# Mutating a minibinder against a LexA repressor DNA-binding domain protein

The target is a LexA repressor DNA-binding domain-containing protein from Limnohabitans.

Target sequence: MSSKNVYLNYLVQSKAEPMDAMLSYVSPACVQLLSAIAVADFQGQPLTISQIMAMIHFASPGTIHRRVESLRQKGLIDLIYKDGNRRTKYIVPTEAANAYFEKMGDLLVKTLSIESPRHAFYVDTNTLACAA

Starting binder: NNSAEELTEEEEAELKAELSEKFEEEMEEVLANAESVDEAEEEMQEFLDELMDEVWEKYGDQLSDEGWEALVSYLQFMDDYFAELVQ

A model of the two together, with the target as the first chain:
């Protein structure tokens, strides 16, 4: 079993499952931006508005503004002040966005359990429903 | 619906003049009070962050794509200008 096949199976399952209701109303470009925001926050260095507006590899500043506001209006990000700095706002994912990333993580664990029989041995899963 | 309409050229010019005035005032205050180059650059970065946040909240939906590009370029110019000044 190759690491490539594990990753490709994860992509197949992620397109089949999370494409449904959870982020179906969000464009792929907005999901990409949301992911970058979530990663920065996860690494303990959430992005400021100034920083995301300078990320020209995502889009022009006007397009970034529209995508950030779309994510904000959909309840997937917030603009907050952090302790010790009341002059700078940071962009952070909301609980709704984190729920999406949690489901993507669950899917990754499920994919690893299917691709590794030894790992599946330790997983209490209903997805192996041959015991029904 | 005035929220659907962009700032006029005159209104954009007034905004840029206001931002320039705020930048000059903050620059003078930072230079007068900062105790090191590092402190001065940090204080100016916080000011520029605050300035971007203010424009975002007040005018974000009224800036065209060209207006946004010009604003971001201008803020970068301010940052570069100050960084050179304090070296």
């Amino acid at each position: 079993m190759s690491s490539k096949n594990v990753y490709l199976n994860y992509l197949v399952q992620s397109k089949a499952e999370p494409m449904d209701a959870m982020l179906s109303y969000v464009s792929p470009a907005c999901v990409q931006l949301l992911s970058a925001i979530a990663v920065a926050d996860f690494q303990g260095q959430p992005l400021t508005i100034s920083q995301i507006m300078a990320m020209i590899h995502f889009a022009s500043p006007g397009t970034i503004h529209r995508r950030v506001e779309s994510l904000r209006q959909k309840g997937l990000i917030d603009l907050i002040y952090k302790d010790g700095n009341r002059r700078t706002k940071y962009i952070v994912p909301t609980e709704a966005a984190n729920a999406y990333f949690e489901k993507m993580g669950d899917l990754l664990v499920k994919t690893l359990s299917i691709e590794s029989p030894r790992h599946a041995f330790y997983v209490d899963t209903n997805t192996l429903a041959c015991a029904a | 619906n005035n929220s659907a309409e962009e700032l006029t050229e005159e209104e954009e010019a007034e905004l840029k003049a206001e931002l320039s005035e705020k930048f000059e005032e903050e620059m003078e205050e930072v230079l007068a009070n900062a105790e090191s180059v590092d402190e001065a650059e940090e204080e100016m970065q916080e000011f520029l962050d605050e300035l971007m946040d203010e424009v975002w909240e007040k005018y974000g939906d009224q800036l065209s794509d060209e207006g946004w590009e010009a604003l971001v370029s201008y803020l970068q110019f301010m940052d570069d200008y100050f960084a050179e000044l304090v070296q």

Every structure and effect described here comes from computer prediction, not from measurement.

## 1. E26D+E46D+E57H

The starting binder is our first reference. Its Glu26 forms a salt bridge with target Arg87, Glu46 packs against that arginine, and Glu57 pairs with target Lys89. What happens if two glutamates shorten and the third becomes histidine?

Result: Predicted binding is much weaker. Asp46 gains hydrogen bonds to target Asn85 and Thr88, but the salt bridges from positions 26 and 57 vanish. Lost reach and charge probably outweigh the gains.

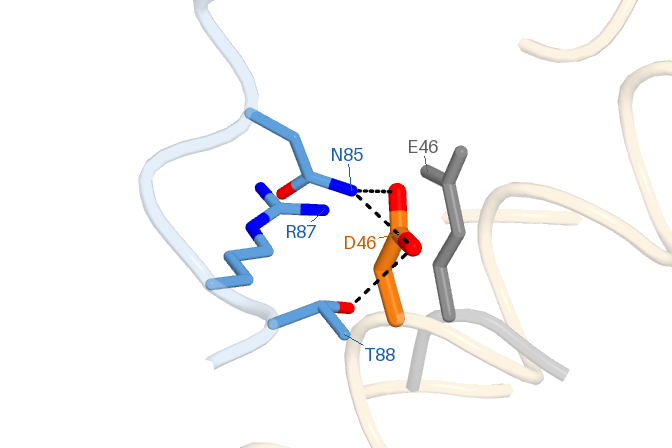
E46D beside target Asn85, Arg87 and Thr88, with the old side chain gray, the new one orange and target residues blue. The close-ups each come from a single predicted structure, whose polar contacts are dashed; the description keeps to bonds found in a majority of the models.

## 2. E46Q+W56F

Binder Glu46 rests on target Arg87. Trp56, also in helix 2, lies against target Ile49, Met53, His65, Val68 and Glu69, hydrogen-bonding to the last. How do a neutral amide and a smaller ring fare?

Result: The modelled interface improves, and this mutant becomes the reference. Gln46 still rests on Arg87. Phe56 gives up Glu69 but keeps the other packing and makes a backbone hydrogen bond to His65, while binder Glu57 gains a salt bridge to target Arg72. A nonpolar ring may suit this largely hydrophobic patch, though either mutation could be responsible.

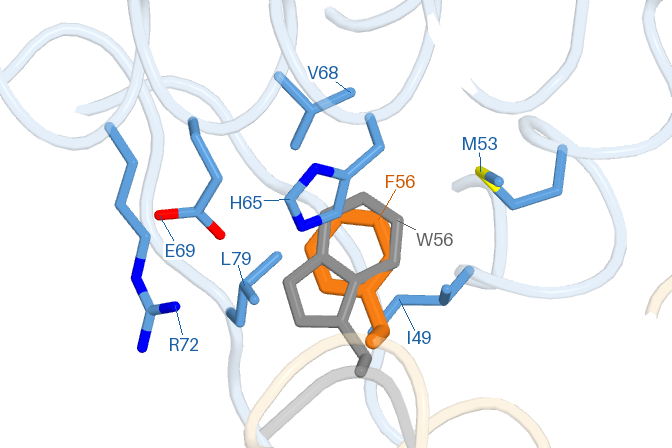
W56F among target Ile49, Met53, His65, Val68 and Glu69.

## 3. A13Q+Q62R

Neither Ala13 in binder helix 1 nor Gln62 in helix 2 steadily touches the target. Do larger polar side chains matter here?

Result: The prediction is about the same, so the reference stays. The new residues make no lasting contact either.

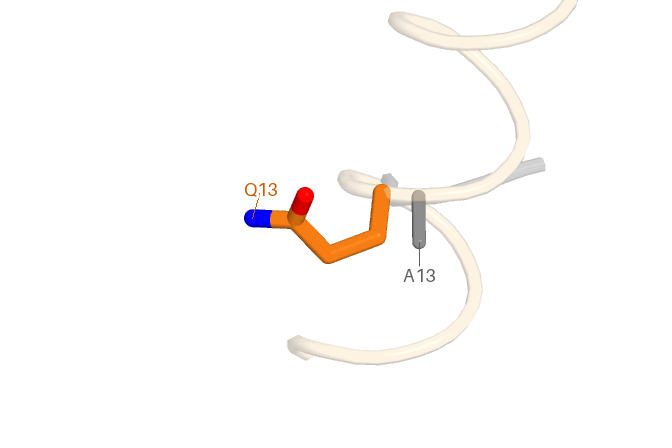
A13Q, with no target residue near enough to draw.

## 4. Q46D+F56L

Binder Gln46 leans on target Arg87, and Phe56 covers the patch around target Ile49 and His65. Can aspartate and leucine do these jobs?

Result: This mutant is far less likely to bind, by the model, which cannot place it with confidence. Leucine is hydrophobic but may lack the ring's broad face; the shorter Asp46 could also contribute.

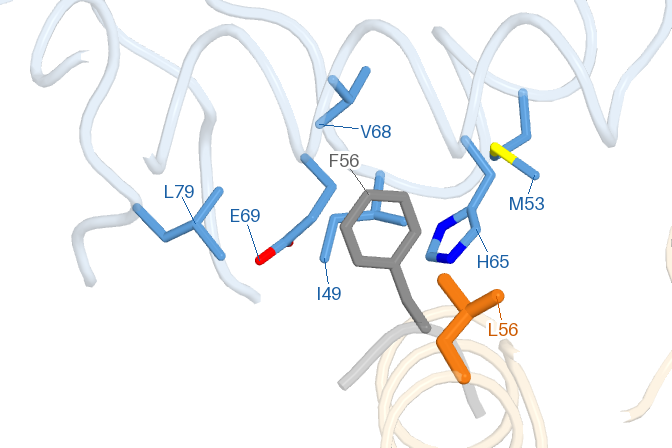
F56L near target Ile49, Met53, His65 and Val68.

## 5. F56Q+G60Q

Binder Phe56 packs against target His65 and its hydrophobic neighbours, while Gly60, a turn further along, only grazes His65. What if both become glutamine?

Result: The mutant comes out far behind in the prediction, with no reliable binding position. A flexible amide is probably a poor cover for nonpolar surface.

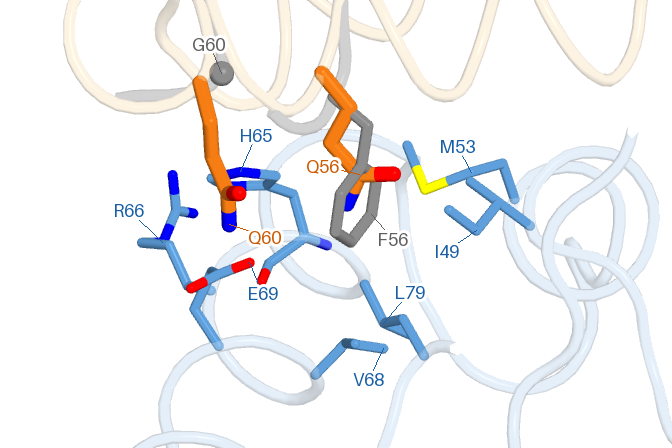
F56Q+G60Q laid onto the reference pose, near target Ile49, His65 and Arg66.

## 6. F47L+M52H+F56G

In binder helix 2, Phe47 brushes target Arg87, Met52 packs against target Ile49 and Met53, and Phe56 shares both of those partners. What follows from changing all three?

Result: The modelled interface deteriorates sharply. The binder sits differently, and none of the new residues holds a steady contact. Stripping away neighbouring hydrophobic side chains likely removes its anchor.

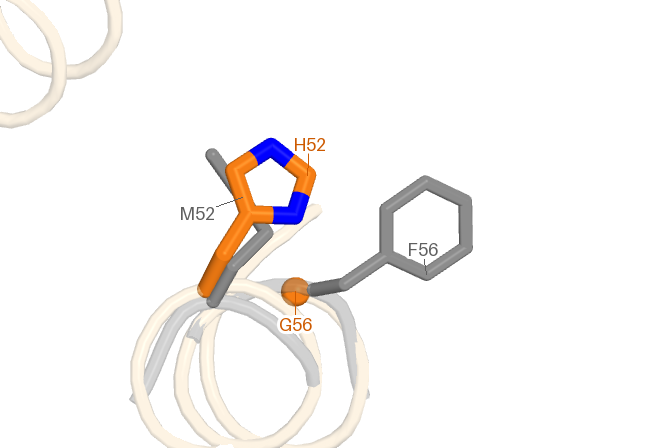
F56G and M52H, with the old binder laid onto the new pose and no target residue close enough to show.

## 7. Q46E+D53K

Binder Gln46 touches target Arg87, while Asp53 lies against target Lys89 and hydrogen-bonds to its backbone. How does restoring one negative charge and reversing another play out?

Result: The pair is predicted to be very harmful, and no convincing pose emerges. Glu46 was accommodated in the starting design, so suspicion falls on Lys53, which would bring positive charge close to Arg87 and Lys89.

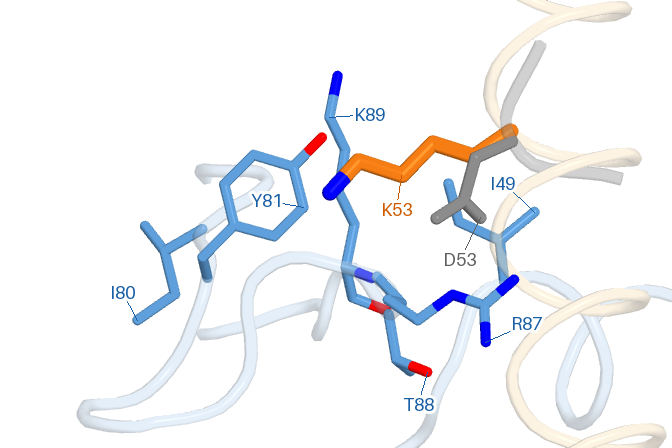
D53K laid onto the reference pose, near target Arg87, Thr88 and Lys89.

## 8. A4E+F56Y

Ala4, in a binder loop, has no steady target contact; Phe56 packs against target Ile49, Met53, His65 and Val68. What do a distant charge and a hydroxyl on the ring do?

Result: Predicted binding falls steeply. Tyr56 hydrogen-bonds to target Glu69 but loses Met53 and Val68, and the bridge from binder Glu26 to target Arg87 disappears. Since Glu4 makes no contact, the likelier cause is the hydroxyl drawing the ring out of its hydrophobic seat.

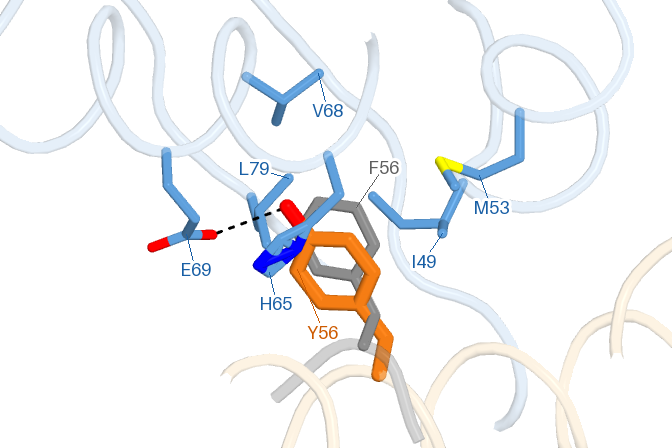
F56Y among target Ile49, Met53, His65, Val68 and Glu69.

## 9. E43D+D61S

Binder Glu43 and Asp61, far apart along helix 2, lightly touch target Arg87 and His65 respectively. Does shortening them register?

Result: Both are predicted to be harmless together, with no real gain, and the reference stands. The contacts remain glancing.

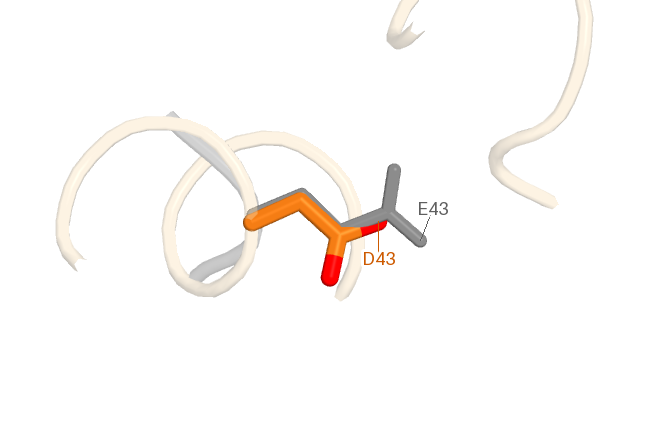
E43D, with no target residue within drawing range.

## 10. D53N+E69T+Y74L

Binder Asp53 hydrogen-bonds to the backbone of target Lys89. In helix 3, binder Glu69 packs against target Pro61, and Tyr74 has no steady partner. What comes of removing two charges and a ring?

Result: Predicted binding is stronger, and all three mutations enter the reference. Asn53 still lies against Lys89 but now hydrogen-bonds to the backbone of target Arg87, perhaps because an amide can donate as well as accept. Thr69 only skims Pro61, and Leu74 makes no contact. Binder Met52 gains packing with target Ser50, while Glu57 settles against Lys89 and leaves target Arg72. No single mutation can claim the credit.

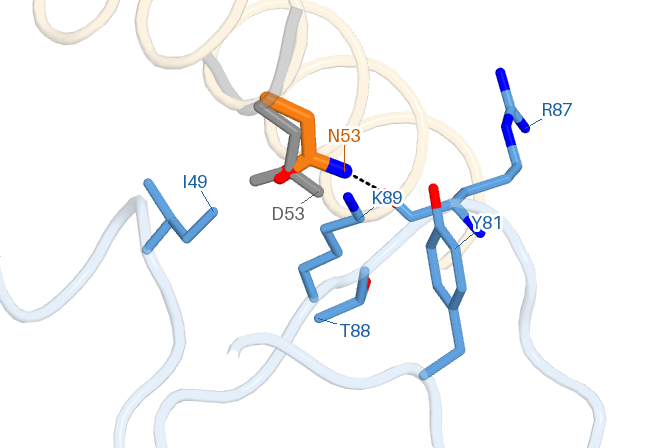
D53N beside target Arg87, Thr88 and Lys89.

## 11. L48V+F56E+D65L

Binder Leu48 grazes target Ser50, Phe56 occupies the hydrophobic patch, and Asp65 in helix 3 pairs with target Arg66. Can charged and nonpolar side chains trade places?

Result: By the model, binding is much less likely, and the placement is uncertain. Glu56 would put charge on nonpolar surface near target Glu69, and Leu65 cannot form a salt bridge; both plausibly hurt.

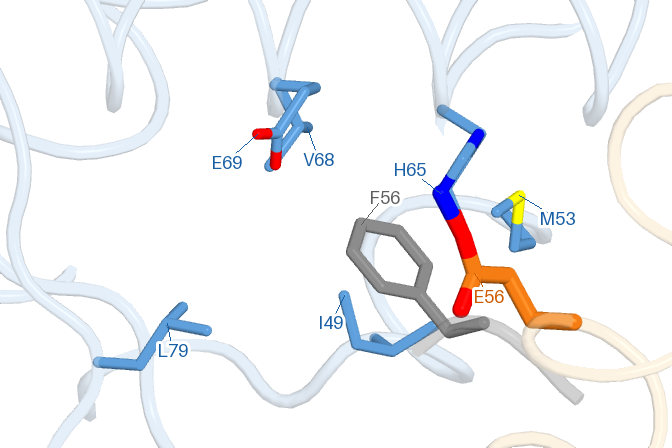
F56E near target Ile49, Met53, Val68 and Glu69.

## 12. L48A+D49S+M52Y

Binder Leu48 just reaches target Ser50, Asp49 hydrogen-bonds to target Ser50 and Thr88, and Met52 packs against target Ile49, Ser50 and Met53. How do two smaller residues and a bulkier one fit?

Result: The mutant lands well behind in the prediction, without a dependable pose. Serine may be too short to link both hydroxyl groups, and tyrosine too rigid for methionine's place.

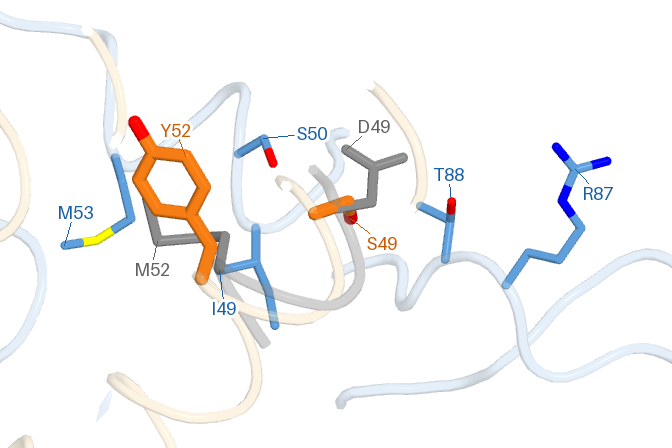
M52Y and D49S near target Ile49, Ser50, Met53 and Thr88.

## 13. D61S+Q76R

Binder Asp61 sits at the edge of target His65, and Gln76 in helix 3 has no steady contact. Does a more positive surface change anything?

Result: Predicted binding is essentially unchanged, and we keep the reference. Ser61 still grazes His65 and Arg76 finds no partner. Binder Met52 loses its touch on target Ser50 at no evident cost.

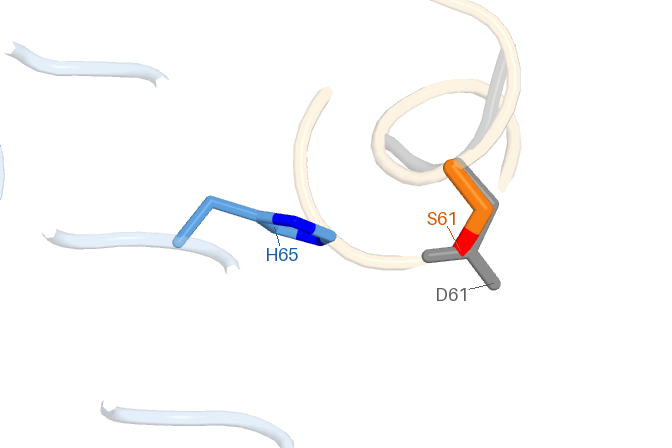
D61S next to target His65.

## 14. N53Q+E57I+D65A

Binder Asn53 hydrogen-bonds to the backbone of target Arg87, while Glu57 and Asp65 pair with target Lys89 and Arg66. What if the amide lengthens and both acids turn nonpolar?

Result: The modelled interface is far worse, and the binder shifts. Gln53 reaches the backbones of both Arg87 and Lys89, and Ile57 packs against target Leu79. Yet both salt bridges go, as does Glu26's with Arg87, and binder Asp49 releases target Thr88. The new contacts apparently cannot replace the charge pairs.

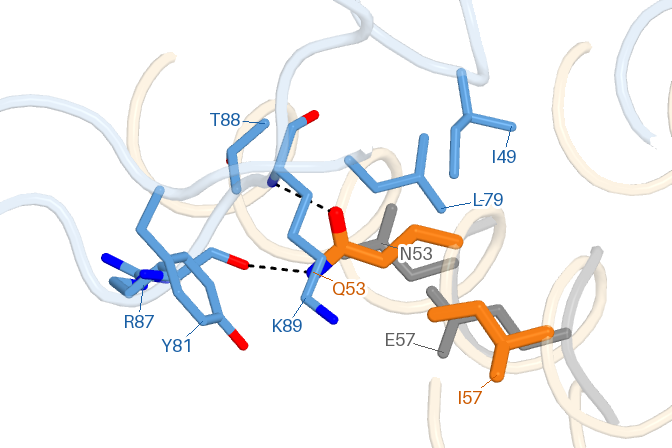
N53Q and E57I near target Leu79, Arg87 and Lys89.

## 15. K58E+D61S

Binder Lys58 has no lasting target contact, and Asp61 only brushes target His65. What does a charge reversal on this stretch of helix 2 bring?

Result: The mutant comes out level in the prediction and is not carried forward. Glu58 makes no contact, and Ser61 remains marginal. Small shifts elsewhere, including binder Glu57 pairing again with target Arg72, bring no net benefit.

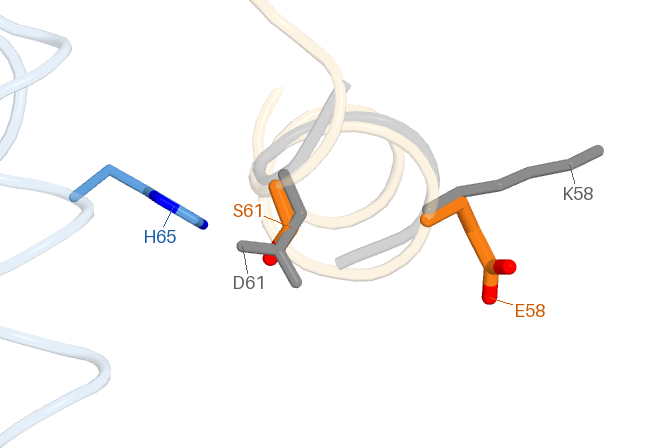
D61S and K58E, with target His65.

## 16. M52S+D65E+V72I

Binder Met52 packs against target Ile49, Ser50 and Met53, Asp65 pairs with target Arg66, and Val72 rests on target Pro61. How does one truncation combine with two modest extensions?

Result: The combination is predicted to be strongly harmful. Glu65 keeps the salt bridge and adds a hydrogen bond to target Ser60, and Ile72 stays on Pro61. Ser52 hydrogen-bonds to Ser50 but loses the hydrophobic packing, which seems the likeliest cost.

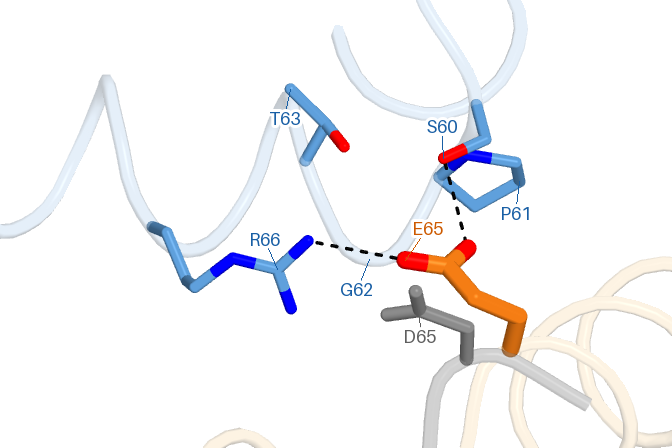
D65E beside target Ser60, Gly62 and Arg66.

## 17. F56V+E57R

Binder Phe56 covers the patch around target Ile49 and His65, and Glu57 forms a salt bridge with target Lys89. Can a branched side chain and a basic one stand in?

Result: Predicted binding is considerably weaker. Val56 hardly reaches Ile49 and His65, and Arg57 has no steady partner. Valine is probably too small, and arginine may be repelled by Lys89.

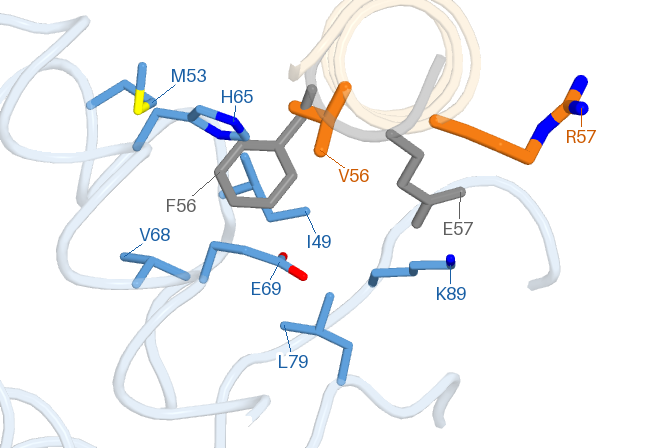
F56V and E57R near target Ile49, His65 and Lys89.

## 18. F47L+F56R

Binder Phe47 touches target Arg87 lightly, whereas Phe56 packs broadly against target Ile49, Met53, His65 and Val68. What do leucine and arginine offer in place of these rings?

Result: The modelled interface deteriorates greatly and the binder moves. Neither new residue keeps a contact, binder Met52 leaves target Ile49 and Ser50, and Asn53 loses its hydrogen bond to Arg87. The cost of burying arginine's charge may explain the displacement.

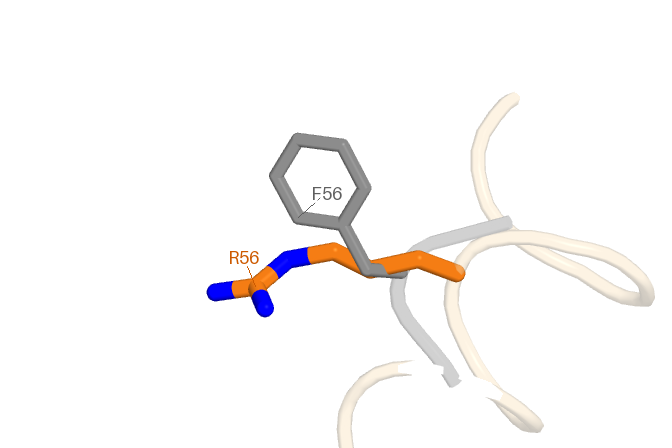
F56R, with the old binder laid onto the new pose and no target residue near enough to draw.

## What the target wants

The best design is mutant 10, which carries E46Q+D53N+W56F+E69T+Y74L relative to the start. It comes out far ahead of the starting binder in the prediction, with a confidently modelled interface.

Final binder: NNSAEELTEEEEAELKAELSEKFEEEMEEVLANAESVDEAEEEMQQFLDELMNEVFEKYGDQLSDEGWTALVSLLQFMDDYFAELVQ

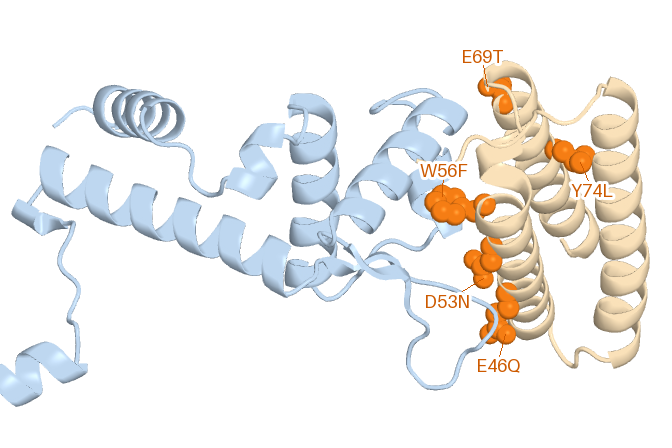
The whole final complex, with the target pale blue, the binder pale orange and side chains that differ from the start as orange spheres.

The predictions favor a hydrophobic centre: binder Phe56 against target Ile49, Met53, His65 and Val68, with flexible Met52 alongside. Binder Trp68, never mutated, and Val72 extend this packing to target Pro61. Tryptophan is workable at position 56, but every mutant with a smaller, charged or hydroxyl-bearing replacement for phenylalanine falls far behind, though each also carries other mutations.

Around that centre, the predictions favor binder acids facing target bases: Glu26, Glu43 and Glu50 toward Arg87, Glu57 toward Lys89, and Asp65 toward Arg66. Binder Asp49 hydrogen-bonds to target Ser50 and Thr88, while the amides Gln46 and Asn53 suit the loop around target Arg87.

They argue against positive charge at binder positions 53 and 57, and against trading hydrophobic packing or salt bridges for extra hydrogen bonds. The mutations tried at peripheral binder positions 13, 58, 61, 62 and 76 make little predicted difference.